Antibody variants against a NifU C-terminal domain protein

Our target was a NifU C-terminal domain-containing protein from the PVC group of bacteria, a member of a family associated with iron-sulfur cluster assembly. The site was mostly helical, with a hydrophobic patch bordered by histidines and charged side chains.

The target sequence: MKGIIYMEKKIRDMLEELRVHLQADGGDLEVVKIDGKNVDLRLKGACGCCPHATMTIKDGIQRILREKIDKDIVVERVE

The starting antibody Fv: VH: QVQLVQSGAEVKKPGASVKVSCKASGYTPAIVYIHWVRQAPGQGLEWMGYIIPSYSVTKYNEKFKGKATMTSDTSASTAYMELSSLRSDDTAVYYCARSTFFTNYFRYWGQGTTVTVSS VL: DIVMTQSPSTLSASVGDRVTITCKASQSIDNGLAWYQQKPGKAPKLLISDASSLQSGVPSRFSGSGSGTEFTLTISSLQPDDFATYFCQQYDVGPFTFGQGTKLEIK

Folding the sequences together gives this model.
């Protein structure tokens, strides 16, 4: 229980940092759900207008979260 | 305007290693991907992988795992690619190229670094 | 890996000609395709992204079309500056892959 809550806080904090960078470039993200190591994101603005940009962002965010937090984190884009 | 300036040409013997640099200038702070792409003489382009310098996150084309090592020095705005155990078929022009979170195609390219491996 | 096959490998044409270069993907890549122009000794230059989106500063005689597995680059009226090698690149599925190139030569 406590480890799961701590894990979800670390993920949310990192996503908020990434969100600042995305906003500087005209994009944004919304955290739809974090369930342990499963992360559902909605991509907004410039990030959300092109399907392949969306896939690239998902992969990039997932790799950052896996490198910095936990190797088993899964990021999914929701519409 | 974004510019990517690469280190100069290298001539190496088989078995040596080489480290190519790619210095970025003219961009504002943002998360960027620095990709490496090679072009053997008279050949097409091959994507080798990328680094996200701000997080030191890498992704390698499996073909180049063990051959290429990508690193960065954020304070110098410079990305590096080291090629180890050089062979004659590593002779190529090596480009760095930039993308962002939004794109996986390359608007900005370095001028290329020619690496020649000969005995 | 997705194989990108360009045709033709070499194309001879005259100034004023309409030329078409084709790129075929070994599986669907939706519209995740870019076109590049490369002149000898120079880095590639991006012409088109997302199959059909013309980049800023690229002449309007260049156009791209297609989706799924078959894509075309068209130059509506060839100019002297257009003699170069052209590459397609897919970026839908890693590893990103390029076509082998099409060399456009003066006839």
């Amino acid at each position: 229980m406590k480890g799961i809550i701590y894990m979800e806080k670390k993920i949310r904090d990192m996503l908020e940092e990434l969100r600042v960078h995305l906003q500087a470039d005209g994009g944004d993200l919304e955290v739809v759900k974090i369930d342990g190591k499963n992360v559902d994101l909605r991509l907004k603005g410039a990030c959300g207008c092109c399907p392949h940009a969306t896939m690239t962002i998902k992969d990039g965010i997932q790799r950052i979260l896996r490198e910095k937090i936990d190797k088993d984190i899964v990021v999914e884009r929701v519409e | 305007q974004v510019q990517l300036v690469q280190s100069g040409a290298e001539v190496k013997k088989p078995g040596a290693s080489v480290k190519v640099s790619c210095k970025a200038s003219g961009y504002t702070p943002a998360i960027v991907y620095i990709h490496w792409v090679r072009q053997a003489p008279g050949q097409g382009l091959e994507w080798m992988g990328y680094i996200i310098p701000s997080y030191s996150v890498t992704k390698y084309n499996e073909k180049f795992k063990g051959k290429a090592t990508m690193t960065s020095d954020t304070s110098a705005s410079t990305a590096y690619m080291e090629l180890s155990s050089l062979r004659s078929d590593d002779t190529a022009v090596y480009y760095c190229a930039r993308s962002t979170f939004f794109t996986n195609y390359f608007r900005y390219w370095g001028q290329g670094t020619t690496v020649t491996v000969s005995s | 890996d997705i194989v990108m096959t360009q045709s033709p490998s070499t194309l001879s044409a005259s100034v004023g000609d309409r030329v078409t270069i084709t790129c075929k993907a070994s599986q669907s890549i939706d519209n995740g395709l870019a076109w590049y122009q490369q002149k000898p000794g120079k880095a590639p230059k991006l012409l088109i992204s997302d199959a059909s989106s013309l980049q800023s500063g690229v002449p309007s005689r260049f156009s791209g079309s297609g989706s799924g597995t078959e894509f075309t680059l068209t130059i509506s009226s060839l100019q002297p500056d257009d003699f170069a090698t052209y590459f397609c690149q897919q970026y839908d599925v890693g590893p990103f892959t390029f076509g082998q190139g099409t060399k456009l030569e003066i006839k």

Every structure and binding effect here was predicted by a model, and none should be taken as an experimental finding. Binder residues carry the label VH or VL, unlabelled residues belong to the target, and numbering is sequential along each chain. Each variant was made from, and compared with, the best design so far, which I call the incumbent.

1. We began with VH S54Q and VH F101M. VH Ser54 had no lasting contact, while VH Phe101, in CDR-H3, lay against Leu18, Leu22, Ile57 and Ile64. There was reason to expect that the pair made binding stronger, and this variant became the incumbent. The glutamine grazed His21, the methionine settled against Leu22, Gly60 and Ile61, and VH Pro29 gained a backbone hydrogen bond to His21. A flexible side chain may have suited the hydrophobic patch, though neither mutation was tested alone.

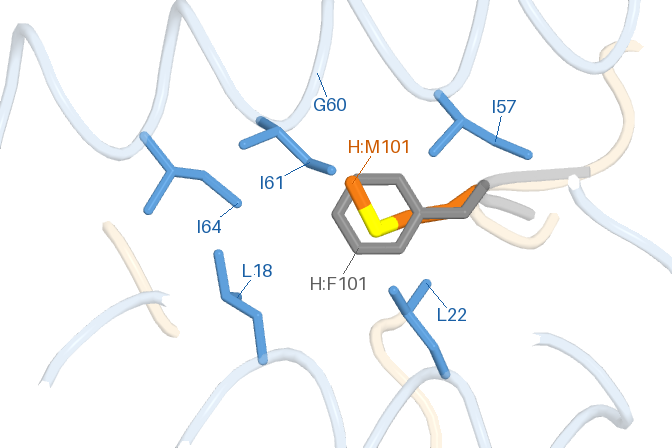
VH F101M is shown with Leu18, Leu22, Ile57, Gly60, Ile61 and Ile64, with the old side chain gray, the new one orange and target residues blue. These views use one predicted model apiece and draw its polar contacts as dashes; the text goes by what most predictions agree on, which may be fewer bonds.

2. Next came VL N31H and VL D50N. VL Asn31 hydrogen-bonded to His52, which VL Asp50 only brushed. With both introduced, what we got was no real shift in predicted binding, so the incumbent stayed. The new histidine made no stable contact, the asparagine still brushed His52, and VH Phe102 left Gly27. The lost hydrogen bond seemed dispensable here.

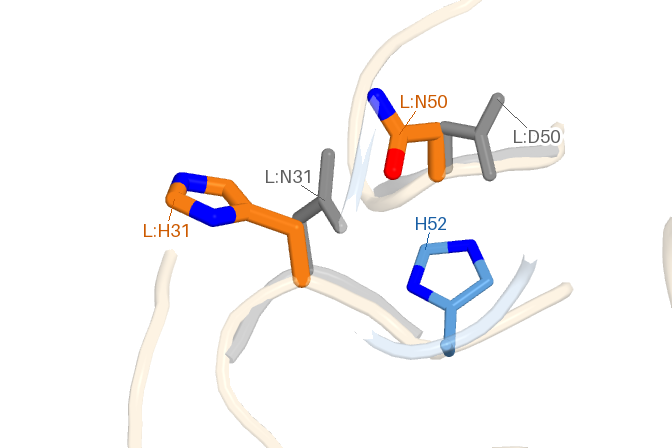
VL N31H and VL D50N are shown with His52.

3. VH Y55T replaced a CDR-H2 tyrosine that hydrogen-bonded to Glu17 and rested against Met14, Leu18, Ile64 and Lys68. This mutation was evaluated alone, and the result was predicted to bind far more loosely than the incumbent. The complex could no longer be modelled with confidence. Threonine was presumably too short to cover the hydrophobic surface or reach Glu17.

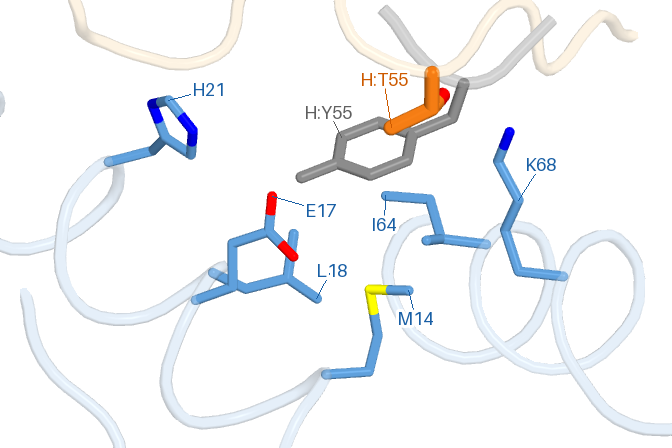
VH Y55T is shown with Met14, Glu17, Leu18, His21, Ile64 and Lys68.

4. VL G32S added a small side chain where glycine had skimmed His52. Versus the incumbent, the variant was predicted to be about as good a binder, and it was not kept. Serine also skimmed His52, while VH Met101 lost contact with Leu22, and hydrogen bonds from VH Asn104 to Thr56 and VL Asn31 to His52 disappeared. The contacts did not explain why those losses cost so little.

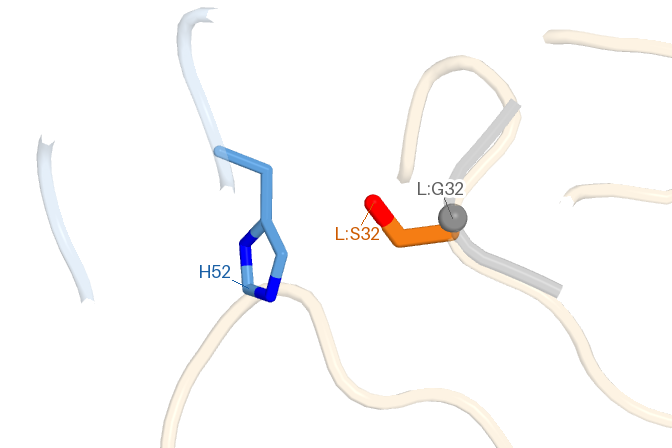
VL G32S is shown beside His52.

5. VH F102I changed a CDR-H3 ring that touched Leu22, Asp25, Gly27, Ala46, Cys47 and Ile57. There was reason to expect stronger binding, and the mutation was carried forward. Isoleucine retained Leu22, Asp25, Ala46 and Cys47, and new hydrogen bonds joined VH Thr100 to Asp25 and the VH Thr58 backbone to Arg63. The smaller side chain touched less, but perhaps let the loops seat better.

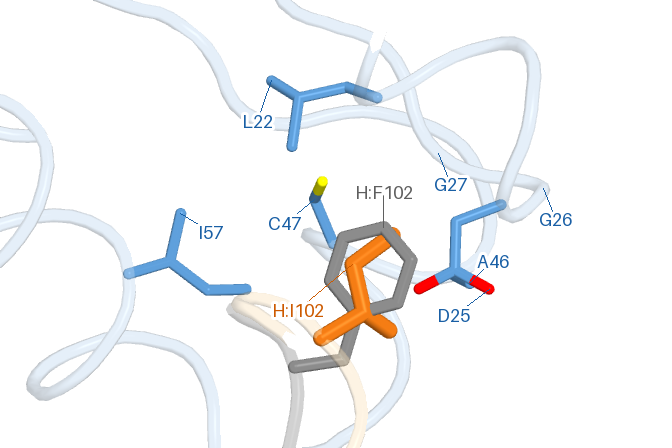
VH F102I is shown with Leu22, Asp25, Gly26, Gly27, Ala46, Cys47 and Ile57.

6. Back in CDR-H2, we had VH V57M and VH T58E. The valine leaned on Arg63, Ile64 and Glu67, and the threonine's backbone bonded to Arg63. Introducing them gave us a decline in predicted binding. Both new residues kept those contacts, and VH Tyr50 gained a hydrogen bond to Arg63, but VH Ile52 came away from Ile64 and VH Lys59 from Arg63. The longer side chains may have disturbed their neighbours.

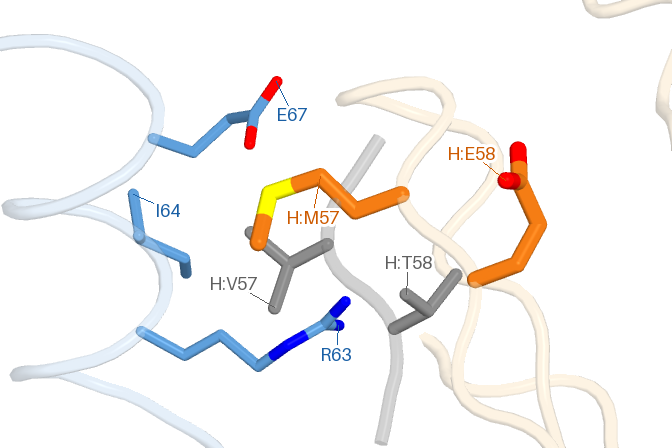
VH V57M and VH T58E are shown with Arg63, Ile64 and Glu67.

7. VH Y50W came with VH V57E. VH Tyr50 lightly touched Asp59 and Arg63, and VH Val57 sat against Arg63, Ile64 and Glu67. When this pair was evaluated, the result was a far looser predicted binder than the incumbent. No reliable arrangement of the complex emerged. A carboxylate beside Ile64 and Glu67 could have been unfavourable, as could the bulk of tryptophan.

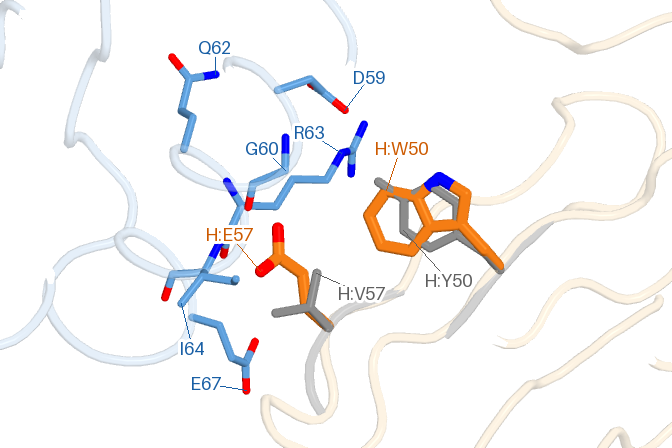
VH V57E and VH Y50W are laid onto the earlier design's pose, with Asp59, Gly60, Gln62, Arg63, Ile64 and Glu67.

8. This variant combined VH P29A, VH Y55H and VH T58S. The proline touched Ala24 and bonded through its backbone to His21; the tyrosine bonded to Glu17 and covered Leu18, Ile64 and Lys68; the threonine's backbone bonded to Arg63. Versus the incumbent, it was predicted to be much the weaker binder. Alanine kept only the His21 bond, histidine kept only Ile64 and Lys68, and serine hardly reached Arg63. CDR-H3 also lost some hydrophobic packing. Removing the tyrosine was a plausible cause, given VH Y55T, but was not isolated here.

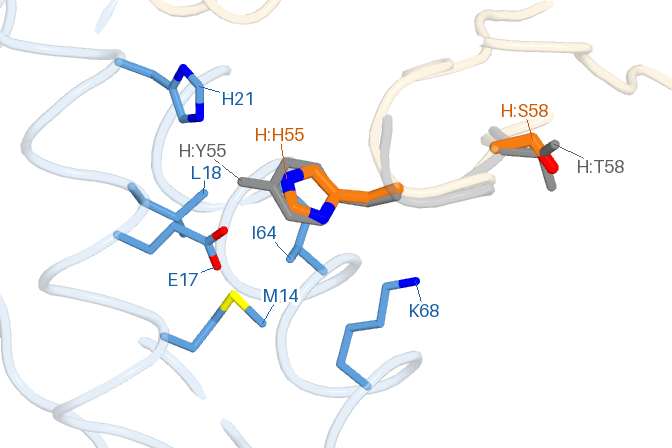
VH Y55H and VH T58S are shown with Met14, Glu17, Leu18, His21, Ile64 and Lys68.

9. VL D92S changed a CDR-L3 aspartate that rested on His52. There was reason to expect binding neither stronger nor weaker, and the incumbent remained. Serine made only glancing contact with His52, suggesting that neither the charge nor the packing here mattered much.

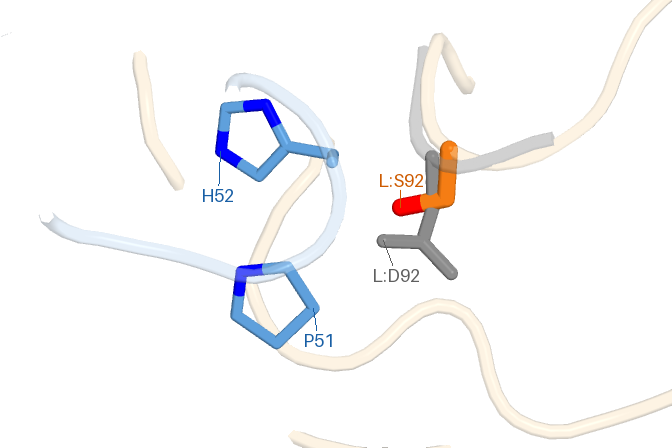
VL D92S is shown with Pro51 and His52.

10. VH P29D, VH N104D and VH R107E each added an acid. The proline had engaged His21 and Ala24, the asparagine lay against Thr56, and the arginine had no persistent contact. Together they gave us a large decline in predicted binding. VH Asp29 kept the backbone bond to His21 but lost Ala24, VH Asp104 added hydrogen bonds to His52 and Thr56, and VH Glu107 stayed out of contact. Extra negative charge near a site bearing several acids may have outweighed the new bonds.

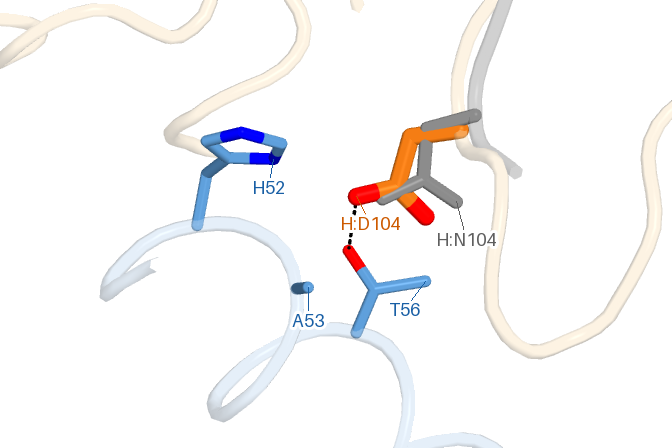
VH N104D is shown with His52, Ala53 and Thr56.

11. Then came VH Y33S, VH K59D and VH M101W. The tyrosine grazed Thr56 and Gly60, the lysine formed a salt bridge with Asp59 while lying against the like-charged Arg63, and the methionine touched Leu22, Ile57, Gly60 and Ile61. Evaluated together, they produced a far looser predicted binder than the incumbent. Serine lost contact, aspartate bridged to Arg63, and tryptophan gained Leu18 and Ile64 but gave up Ile57. Packing at VH Pro29, VH Ala30 and VH Ile52 was lost, perhaps because the large ring crowded the interface, though any of the mutations could have contributed.

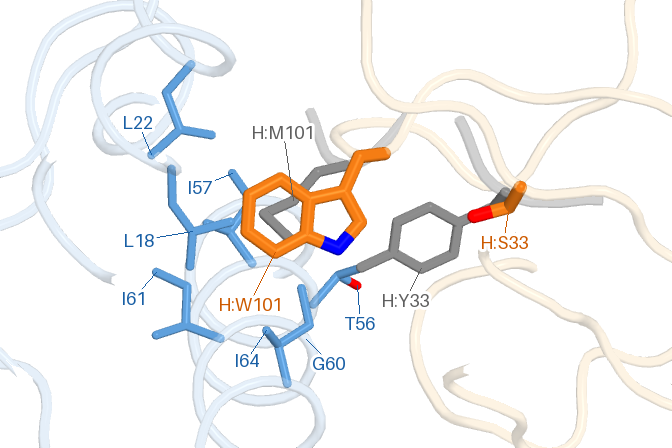
VH M101W and VH Y33S are shown with Leu18, Leu22, Thr56, Ile57, Gly60, Ile61 and Ile64.

12. In CDR-L1 we had VL D30N, VL N31D and VL G32R. The original residues, respectively, brushed Pro51, hydrogen-bonded to His52 and skimmed His52. Versus the incumbent, this variant was expected to be the weaker binder. VL Asn30 and VL Asp31 held no contacts, and the arginine reached Ala53. VL Tyr91 came off His52, although VL Asp92 gained a hydrogen bond to it. A position that tolerated serine may have lacked room for arginine, but the effects could not be separated.

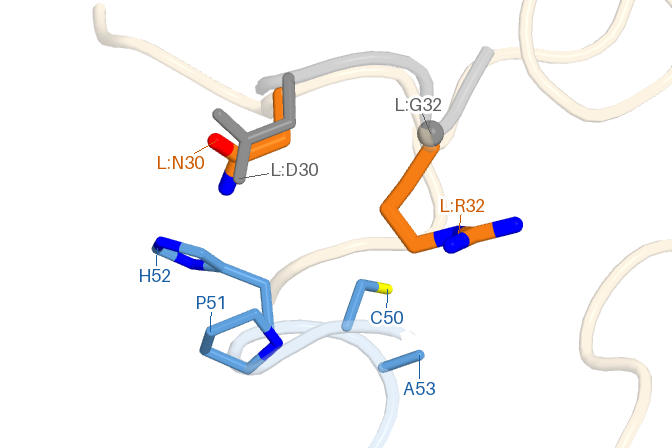
VL G32R and VL D30N are shown with Cys50, Pro51, His52 and Ala53.

13. VL D50G removed a CDR-L2 side chain that, in this incumbent, hydrogen-bonded to His52. There was reason to expect that it made binding weaker. Glycine made no lasting contact, and a new bond from VL Asp92 to the His52 backbone apparently did not compensate. Since asparagine had been tolerated in variant 2, a polar side chain may have mattered more than its charge.

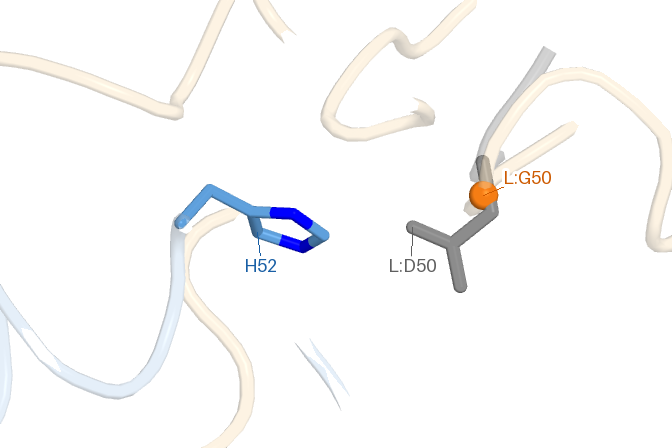
VL D50G is shown beside His52.

14. VH I31V shortened a CDR-H1 residue that lay against His21. With it introduced, what we got was a decline in modelled binding. Valine still touched His21, but VH Ala30 lost Asp25 and VH Met101 lost Ile57. Isoleucine's extra carbon may have helped hold the surrounding loops in place.

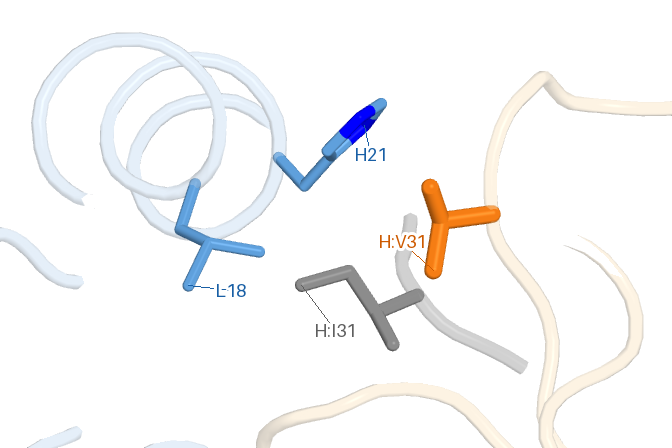
VH I31V is shown with Leu18 and His21.

15. VH T103R changed a CDR-H3 threonine with no regular target contact. It was evaluated alone, and the result was a tighter predicted binder, which became the incumbent. Arginine formed a salt bridge with Asp25 and hydrogen-bonded to its backbone. The long, positive side chain probably supplied a pairing that threonine could not, outweighing the loss of the VH Thr58 backbone bond to Arg63.

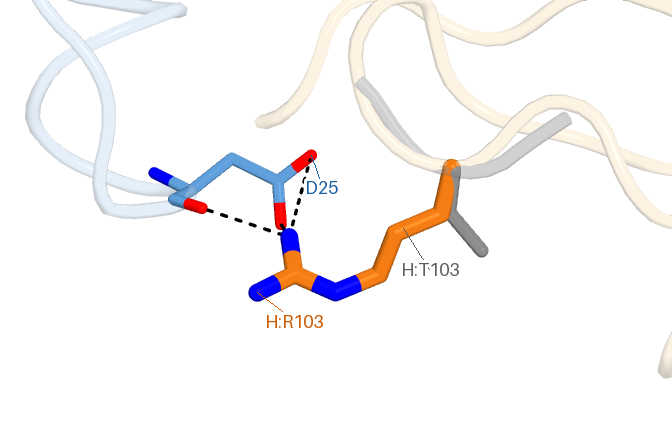
VH T103R is shown with Asp25.

16. VH P29N, VH K59N and VL G94Y spanned both chains. The proline engaged His21 and Ala24, the lysine bridged to Asp59 beside Arg63, and the glycine had no stable contact. Versus the incumbent, this variant was predicted to be the stronger binder, and all three mutations were kept. VH Asn29 retained proline's contacts and added a hydrogen bond to His21, VH Asn59 hydrogen-bonded to Arg63, and VL Tyr94 lay across Met55 and Asp59. VH Ile102 also reached Ile57, and VH Asn104 bonded to His52. Relieved charge repulsion, added packing and new bonds could each have helped.

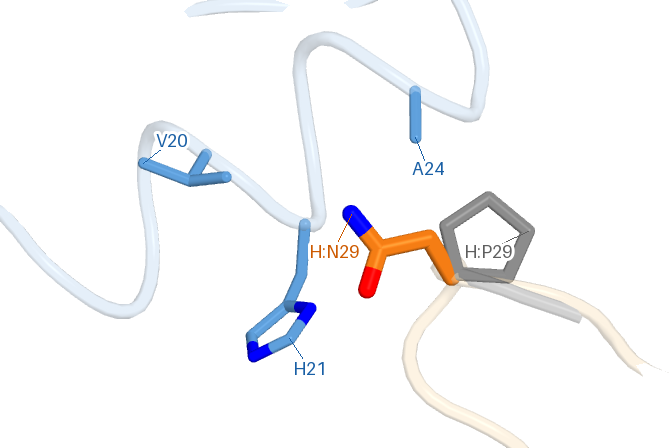
VH P29N is shown with Val20, His21 and Ala24.

17. VH I31T, VH Y50N and VH V57D came together. The isoleucine touched His21, the tyrosine hydrogen-bonded to Asp59, and the valine rested on Arg63, Ile64 and Glu67. When they were evaluated, the result was predicted to bind far more loosely than the incumbent. The antibody shifted on the target, the threonine and asparagine held no contacts, and VH Asn29 and VH Gln54 lost interactions around His21. The aspartate formed a salt bridge with Arg63, apparently a poor exchange for everything lost.

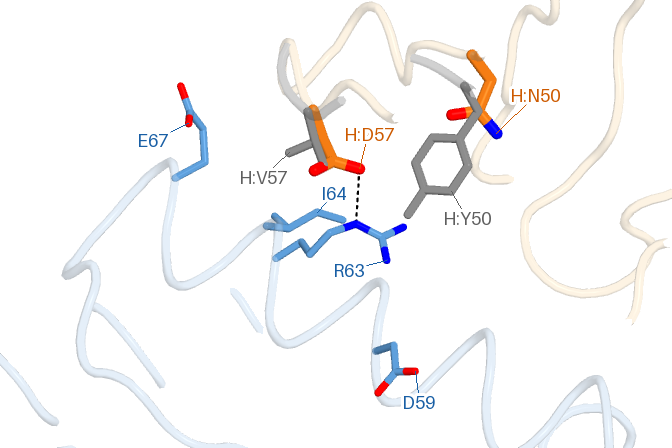
VH V57D and VH Y50N are shown with Asp59, Arg63, Ile64 and Glu67.

That left variant 16 as the best design overall, with a confidently modelled interface and far better predicted binding than the start. It carried P29N, S54Q, K59N, F101M, F102I and T103R in VH, and G94Y in VL.

Its sequence: VH: QVQLVQSGAEVKKPGASVKVSCKASGYTNAIVYIHWVRQAPGQGLEWMGYIIPQYSVTNYNEKFKGKATMTSDTSASTAYMELSSLRSDDTAVYYCARSTMIRNYFRYWGQGTTVTVSS VL: DIVMTQSPSTLSASVGDRVTITCKASQSIDNGLAWYQQKPGKAPKLLISDASSLQSGVPSRFSGSGSGTEFTLTISSLQPDDFATYFCQQYDVYPFTFGQGTKLEIK

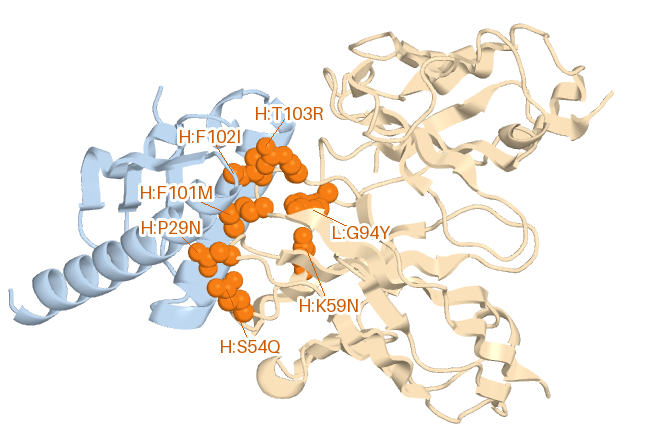
The whole final complex is shown with the target pale blue, the binder pale orange and side chains that differ from the start as orange spheres.

So what did this target want? Over the hydrophobic surface, the predictions favoured tyrosine at VH 55, covering Leu18 and Ile64 while bonding to Glu17, with valine at VH 57, methionine at VH 101 and isoleucine at VH 102. They also favoured isoleucine at VH 31 against His21, arginine at VH 103 against Asp25, and a polar side chain at VL 50 beside His52. Neutral amides at VH 29, 54 and 59 and tyrosine at VL 94 completed the rim, although those preferences, like the ones at VH 57 and 101, rested on combined mutations. VL 92 was more forgiving.

The predictions argued against shrinking VH Tyr55 or VH Ile31 and against stripping VL 50 to glycine. Less directly, they disfavoured replacing VH Tyr50, putting very bulky residues at VH 101 or VL 32, and adding acids to the VH loops. A new salt bridge or hydrogen bond was no guarantee of better predicted binding, especially when the packing around it was lost.